Client: My target is a bacterial cyclophilin-like domain-containing protein. The site mixes exposed hydrophobic side chains with acidic and basic ones, so a binder must cover greasy surface while accommodating both charges.

The target sequence is: MKIQIKAKDAVLTATLSDSEAACDFASLLPLPLTMNDLFRREKYAHLPRAISEGGKRTHTYEVGDIAYWPPGPDVAIFYRHDGQRIPQPGIVVLGRIDSGVDVFDVPGSTSVTIALISGAQGRR

My starting 74-residue minibinder is: SRAEREALEVVRRFRGLEADTVARIAMKAVHRIGARSGPEDQRRAFAPLREALREVLAEEPSLHAVQVLEEIDR

Modelled complex:
């Protein structure tokens, strides 16, 4: 399942995993979000509701990952690795940016709209 | 103030949490308070957050908790 992330100066695509968490995240779309910077490694935003935690839970991450932080409830996009782990309770992996994640490597907030990609790419 | 009450409520949540979890919760509070409050109310609300982060750092090192303190001191 593919999603689009529209930022001010770029349009990115990402691939969601097939987990229950990723499907539940997709059910919230489209979402306009103001994403705040966290620790110069990720942008995060509050979700309108908690979603399913059914999926891969981890305390590590890779550049390009899209993840769910249940205590927020938050979605996060990791754009730089700072060598630190994710603390308890960890994150639930939702998917990964296909390319161009470094557009998020800027200070401060970033406004995005996240939406499902439907139509031609979703047809067989 | 509303911001001060929010900060005190947030600090109460830190009990028993590891320093990096505290840092994530604290930074989110800094962002919420910064978006909703003027400079004076921010300074009043950030004081208890700063004190709590220093107490956490006295018991456990955390790069992220230091970064929250740096953000508060901006």
């Amino acid at each position: 399942m593919k999603i689009q992330i529209k930022a001010k100066d770029a349009v990115l695509t990402a691939t969601l995993s097939d987990s229950e968490a990723a499907c539940d995240f997709a059910s919230l779309l489209p979402l306009p979000l103001t994403m705040n910077d966290l620790f110069r490694r990720e942008k995060y935003a509050h979700l309108p509701r908690a979603i399913s935690e059914g999926g891969k839970r981890t305390h590590t991450y890779e550049v390009g990952d899209i993840a769910y932080w249940p205590p927020g409830p938050d979605v996060a996009i990791f754009y730089r690795h700072d060598g630190q782990r994710i603390p308890q309770p960890g994150i639930v992996v939702l998917g990964r940016i296909d390319s161009g994640v470094d557009v998020f490597d800027v200070p401060g907030s970033t406004s995005v709209t996240i939406a499902l990609i439907s139509g031609a790419q979703g047809r067989r | 103030s509303r911001a001060e009450r929010e900060a005190l409520e947030v600090v109460r949540r830190f009990r028993g949490l590891e320093a990096d979890t505290v840092a994530r919760i604290a930074m989110k509070a800094v962002h919420r308070i910064g978006a909703r409050s003027g400079p004076e109310d921010q300074r009043r609300a950030f004081a208890p957050l700063r004190e709590a982060l220093r107490e956490v750092l006295a018991e456990e090192p955390s790069l992220h908790a230091v970064q929250v303190l740096e953000e508060i001191d901006r």

Consultant: Binder helices 2 and 4 face the target's strands and loops. Every structure and outcome here reflects a computed view of the interface, not a laboratory measurement. Each round edits the parent sequence, meaning the best design so far.

Client: I only have budget for predicted improvements. Binder Val68, in helix 4, rests against target Phe39. Does Val68→Arg qualify?

Consultant: It doesn't; predicted binding drops sharply, with no reliable placement on the target. A long, charged side chain probably suits this aromatic contact poorly.

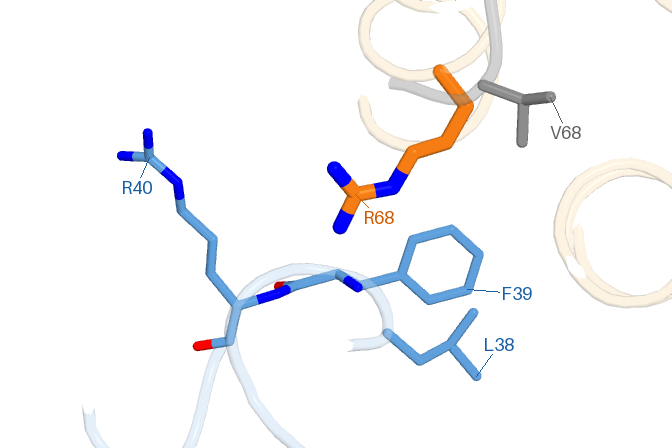
Val68→Arg overlaid on the parent's pose, with the old side chain gray, the new one orange, and target Leu38, Phe39 and Arg40 blue. In every panel, a dashed line is a polar contact in that particular model; the text counts only contacts that most of the models share.

Client: Binder loop residue Glu18 contacts target Pro87 and hydrogen-bonds to the Gln88 backbone. Lys28, in helix 2, touches target Tyr44 and salt-bridges Asp74. What do Glu18→Gln and Lys28→Phe do to modelled affinity?

Consultant: They lower it greatly, leaving the docking uncertain. Losing the Asp74 salt bridge may contribute, but the edits aren't separated.

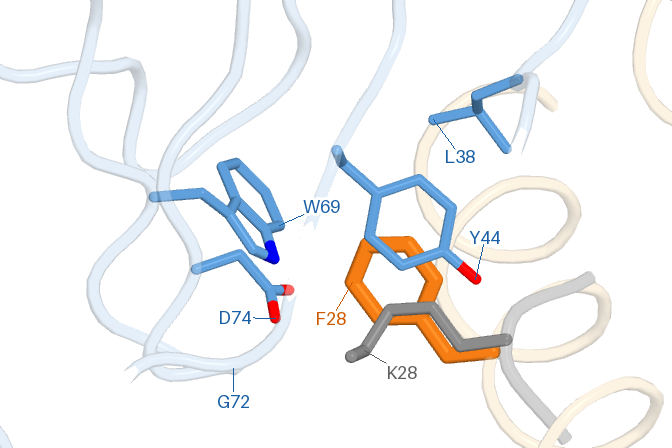
Lys28→Phe near target Tyr44, Trp69 and Asp74.

Client: His64, in helix 4, touches target Phe39 and Gln84 and hydrogen-bonds to Asp82. Sort His64→Phe with Val68→Phe, also at Phe39: stronger, weaker or unchanged?

Consultant: Predicted much weaker, with no dependable arrangement. Two phenyl rings may crowd Phe39, and neither can supply that hydrogen bond.

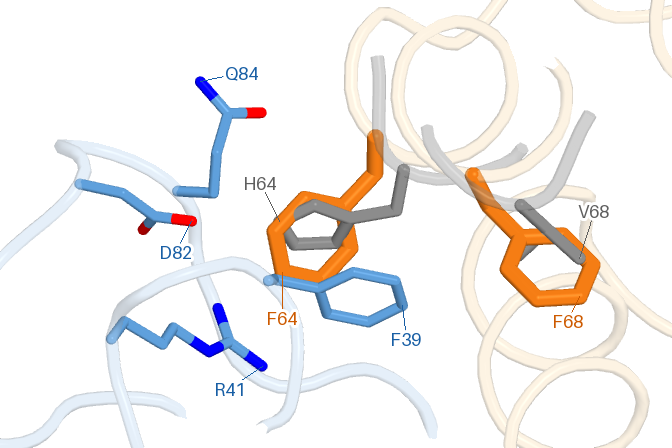
His64→Phe and Val68→Phe overlaid on the parent's pose, near target Phe39 and Asp82.

Client: Rate Glu18→Ile with Lys28→Arg, at the contacts with target Gln88 and Asp74, as positive, negative or null.

Consultant: Strongly negative for predicted affinity, and the pose is unresolved. Arginine keeps the charge, so its shape or the loss of Glu18 may be responsible.

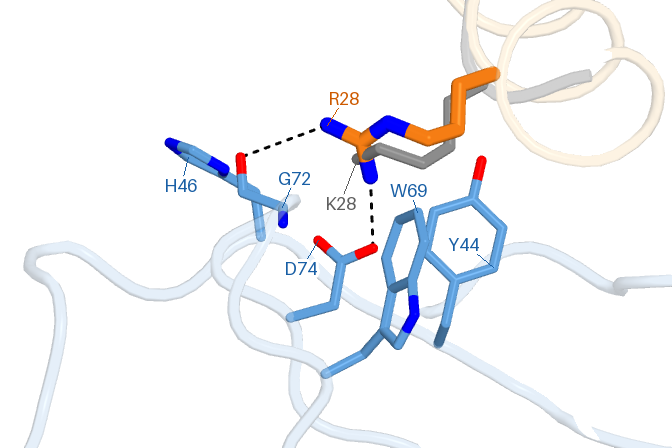
Lys28→Arg beside target Tyr44, Trp69 and Asp74.

Client: His31, in helix 2, touches target Asn36 and hydrogen-bonds to Tyr44. Does His31→Asn merit my budget, paired with Glu18→Asp beside target Pro87?

Consultant: It doesn't; predicted binding goes down, without a trustworthy pose. Both replacements are shorter and might fall short of their partners.

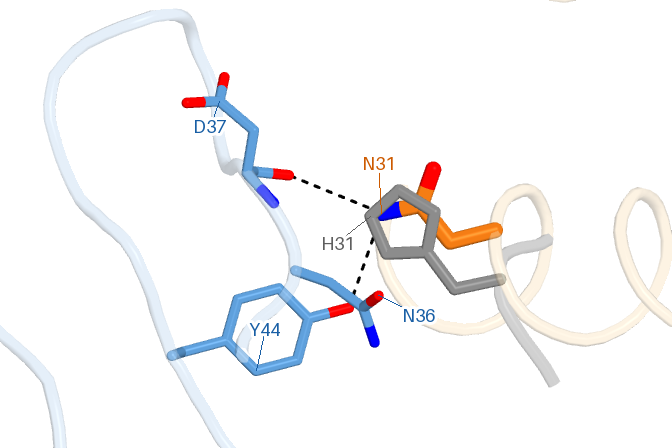
His31→Asn near target Asn36, Asp37 and Tyr44.

Client: Ala23, in helix 2, grazes target Phe39. What does Ala23→Ser do together with Glu18→Lys, at the target's Gln88 backbone contact?

Consultant: The pair lowers expected affinity greatly, and no convincing complex emerges. Either the charge reversal or added polarity beside Phe39 could be the cause.

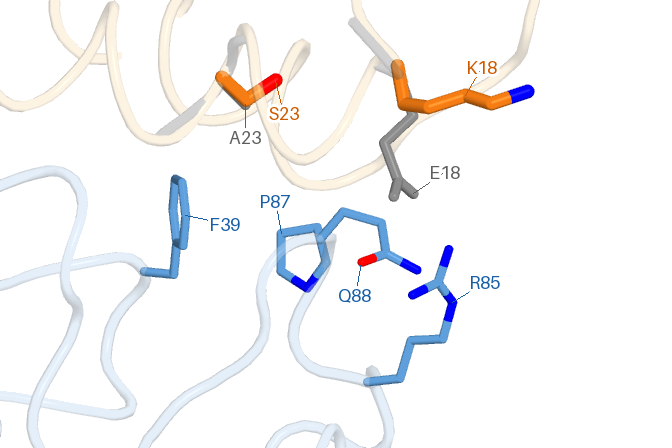
Glu18→Lys and Ala23→Ser overlaid on the parent's pose, near target Phe39, Arg85 and Pro87.

Client: Which bin takes Val68→Leu, against target Phe39: stronger, weaker or unchanged?

Consultant: Much weaker in the prediction, with placement uncertain. Leucine is still hydrophobic, so size or branching probably matters here.

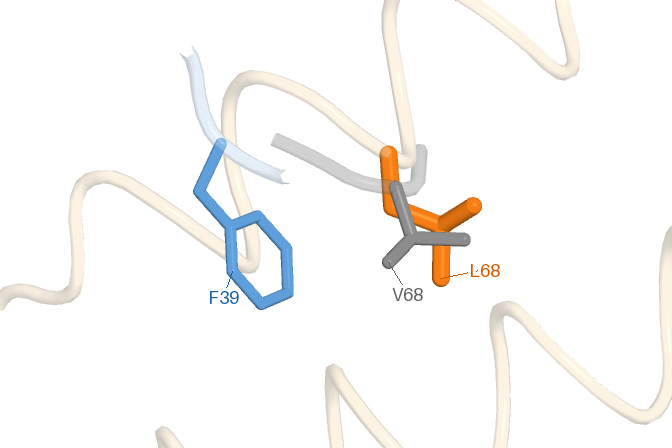
Val68→Leu beside target Phe39.

Client: How do you rate His31→Asn with His64→Ala? Those histidines hydrogen-bond to target Tyr44 and Asp82, respectively.

Consultant: Negative, most likely: computed binding falls and the docking is unclear. Disturbing polar contacts on both helices may explain it.

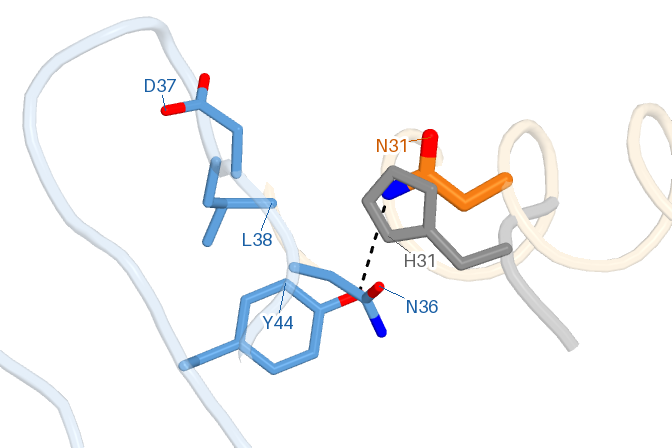
His31→Asn among target Asn36, Leu38 and Tyr44.

Client: Gln67, in helix 4, leans on target Phe39, as His64 does. Do His64→Lys and Gln67→Tyr qualify for funding?

Consultant: They don't; predicted binding falls steeply, with no settled pose. Lysine might repel target Arg41, or tyrosine might crowd Phe39.

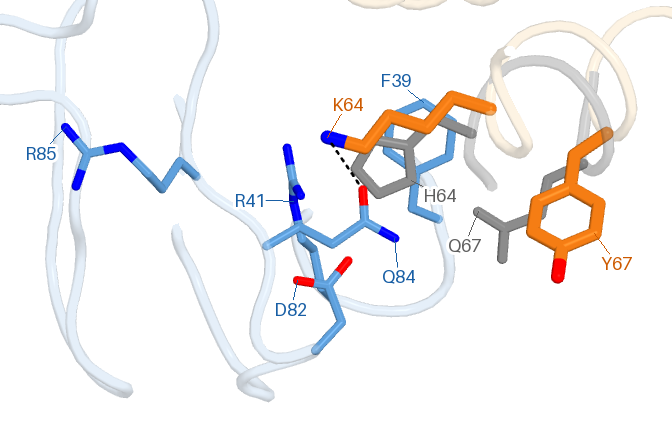
His64→Lys and Gln67→Tyr near target Phe39, Arg41 and Asp82.

Client: Asp20, in helix 2, sits against target Pro87, while Leu63, in helix 4, brushes target Gln84. What do Asp20→Leu and Leu63→Glu do to modelled affinity?

Consultant: They raise it, and both enter the parent sequence. Leu20 covers target Arg85 and Pro87, while Glu63 only skims Asp82 and Gln84. Binder Ala23 settles onto Phe39 as Val68 eases away. Binder Glu18 and Thr21 lose their hydrogen bonds to the Gln88 backbone, and Glu18 now pairs with Arg85. Leucine plausibly suits proline's nonpolar ring better than aspartate does, though either edit could contribute.

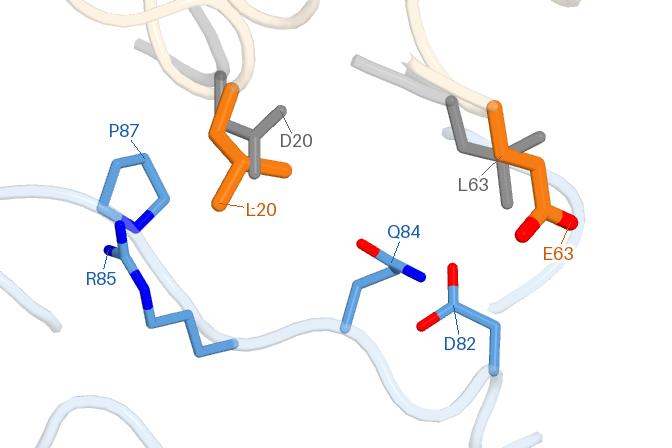
Asp20→Leu and Leu63→Glu near target Asp82, Gln84, Arg85 and Pro87.

Client: Arg24, in helix 2, touches target Leu38 and Trp69 and salt-bridges Glu42, close to the like-charged Arg41. How would you sort Arg24→Lys with Glu18→Gly, which replaces Arg85's partner?

Consultant: As a much weaker predicted binder, lacking a reliable pose. Glycine cannot form a salt bridge, and lysine may not reproduce arginine's reach.

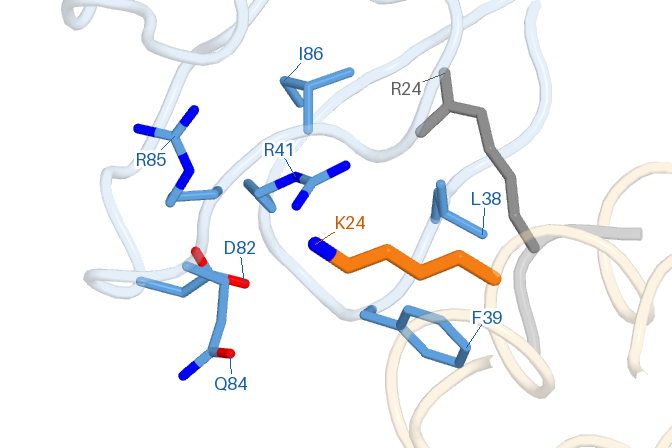
Arg24→Lys near target Leu38, Phe39 and Arg41.

Client: Binder Val68 now only grazes target Phe39. Is Val68→Tyr positive, negative or null?

Consultant: Strongly negative for computed binding, with the docking unresolved. Light contact apparently doesn't mean there is room for a ring.

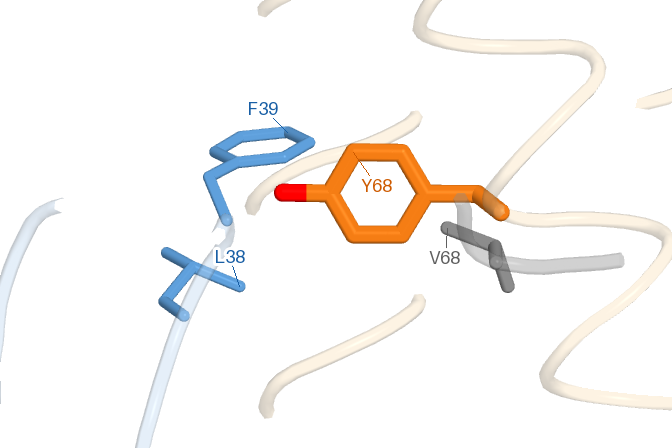
Val68→Tyr beside target Leu38 and Phe39.

Client: Do Glu18→Ile and Val68→Trp, at the contacts with target Arg85 and Phe39, make my budget?

Consultant: They don't; predicted binding drops heavily, with no credible placement. The lost charge pair and the added bulk are both plausible causes.

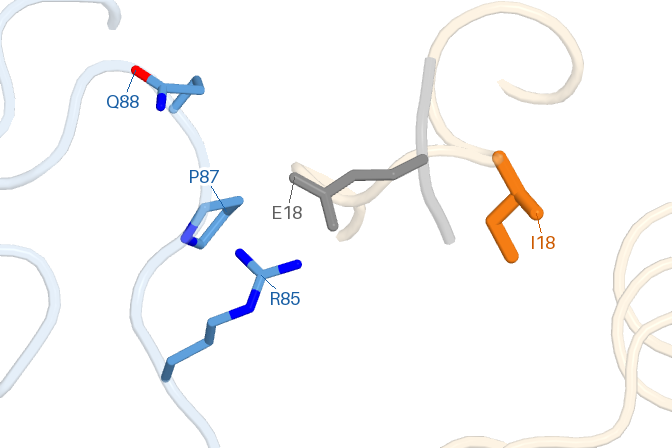
Glu18→Ile overlaid on the parent's pose, near target Arg85, Pro87 and Gln88.

Client: In helix 2, Thr21 skims target Pro87 and Gln88, and Met27 lies against target Leu38 and Phe39. What do Thr21→Trp and Met27→Ile do?

Consultant: They greatly lower expected affinity, leaving the pose in doubt. Tryptophan may be too large, or branched isoleucine may fit less well than flexible methionine.

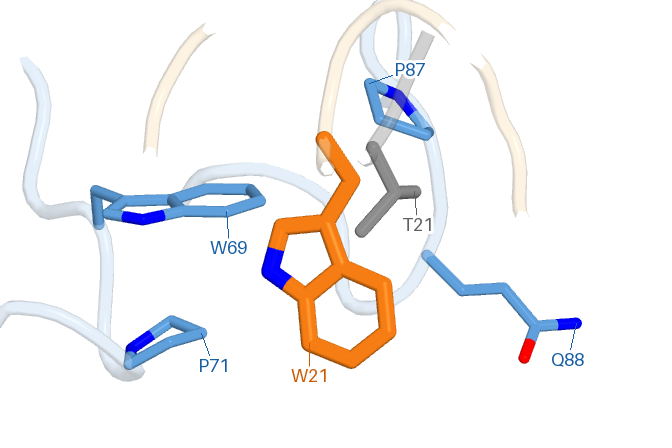
Thr21→Trp near target Trp69, Pro87 and Gln88.

Client: Sort Thr21→Ser, at that same light contact: stronger, weaker or unchanged?

Consultant: A stronger binder, by prediction, so Ser21 joins the parent sequence. It still only brushes target Pro87 and Gln88, so the contacts don't explain the gain.

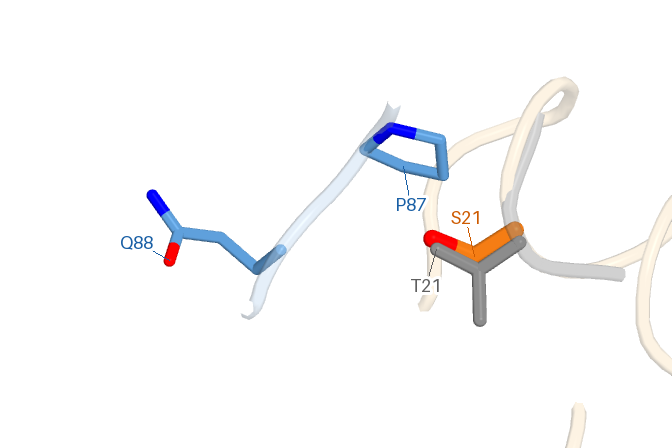
Thr21→Ser beside target Pro87 and Gln88.

Client: Binder Arg24 still meets target Leu38, Trp69 and Glu42. How does Arg24→Leu rate?

Consultant: Strongly negative for predicted affinity. Leu24 rests on target Pro87 instead. Losing the Glu42 salt bridge and the original packing probably outweighs any relief from repulsion by Arg41.

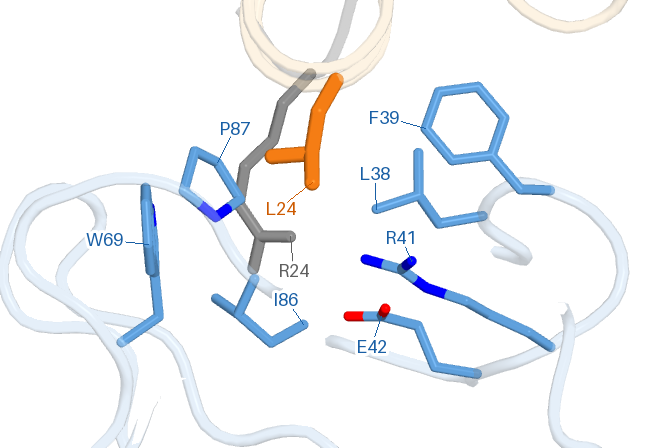
Arg24→Leu among target Leu38, Glu42, Trp69 and Pro87.

Client: Binder Leu20 covers target Arg85 and Pro87, and His64 meets target Phe39, Asp82 and Gln84. Do Leu20→Asp and His64→Tyr qualify?

Consultant: They don't; modelled binding falls sharply, with no firm placement. Aspartate may give up useful nonpolar packing, and tyrosine may be too bulky.

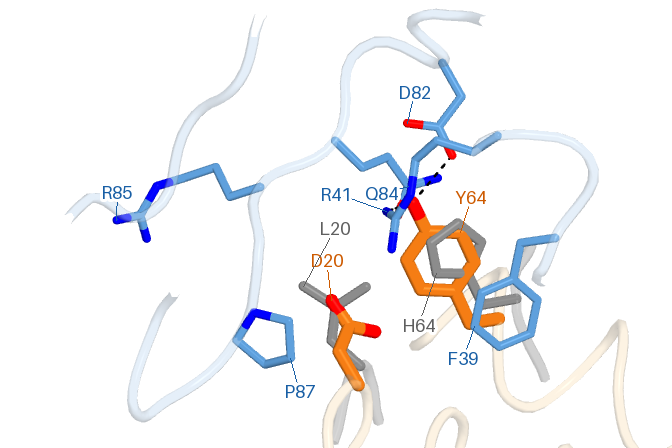
Leu20→Asp and His64→Tyr near target Phe39, Asp82, Arg85 and Pro87.

Client: Binder His64 and Gln67 both touch target Phe39, with the histidine also bonded to Asp82. What do His64→Asp and Gln67→Ala do?

Consultant: They raise predicted affinity, and both pass into the parent sequence. Each still contacts Phe39, and Asp64 salt-bridges target Arg41. Binder Arg24 is no longer close to Arg41, though it also leaves Trp69. Binder Leu20, Ser21 and Lys28 gain packing against target Gln84, Pro87 and Leu38, respectively. Better charge matching around Arg41 is a likely reason, but alanine's share can't be separated.

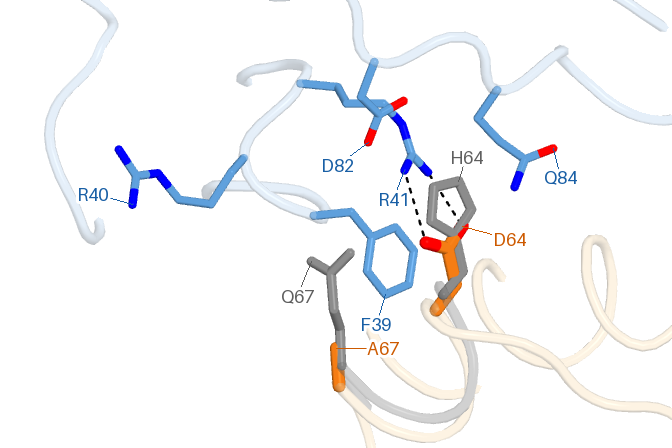
His64→Asp and Gln67→Ala near target Phe39, Arg41 and Asp82.

Client: Binder Leu20 now spans target Gln84, Arg85 and Pro87, while Asp64 holds target Phe39 and Arg41. Which bin takes Leu20→Asn with Asp64→Glu?

Consultant: Predicted much weaker. Asn20 makes only glancing contact with Gln84 and Pro87. Glu64 keeps both partners but approaches the target's negative Asp82. Binder Arg24 returns toward Arg41 and Trp69, and Lys28 leaves Leu38. Lost packing and charge repulsion may both contribute.

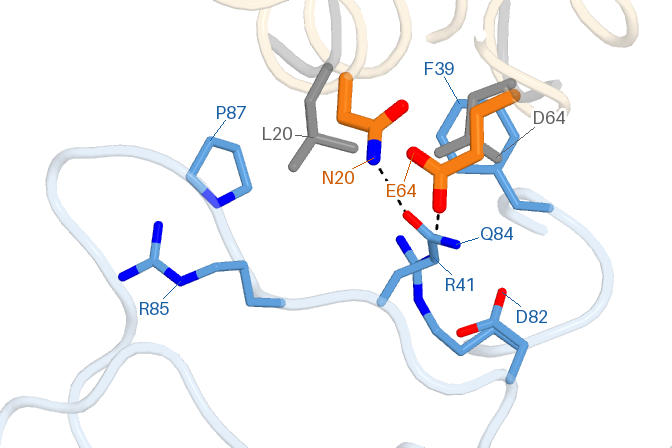
Leu20→Asn and Asp64→Glu near target Arg41, Asp82, Gln84 and Pro87.

Client: Which design comes out best overall?

Consultant: The one carrying Asp20→Leu, Thr21→Ser, Leu63→Glu, His64→Asp and Gln67→Ala. It is predicted to bind far better than the start, with a confidently modelled interface.

Its sequence is: SRAEREALEVVRRFRGLEALSVARIAMKAVHRIGARSGPEDQRRAFAPLREALREVLAEEPSEDAVAVLEEIDR

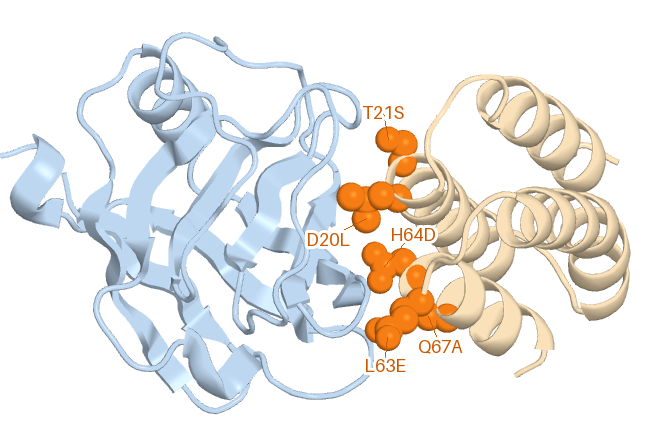
The final complex, with the target pale blue, the binder pale orange, and side chains that differ from the start as orange spheres.

Client: So what does this target want from a binder?

Consultant: The predictions favor compact nonpolar contacts bordered by matched charges. Binder Met27 covers target Leu38 and Phe39, with Ala23, Ala67 and Val68 also around that ring. Binder Leu20 and a small Ser21 meet target Pro87, and binder His31 hydrogen-bonds to target Tyr44. Acidic Glu18 and Asp64 on the binder pair with target Arg85 and Arg41, while basic Arg24 and Lys28 pair with target Glu42 and Asp74.

The clearest things to avoid, judging from single edits, are enlarging Val68 and replacing Arg24 with leucine. Paired edits argue more tentatively against polar residues at binder position 20, large rings or positive charge at 64, and disturbing Glu18, Met27, Lys28 or His31. Even swaps that keep the charge appear only in variants predicted to be weaker, so side-chain length probably matters too.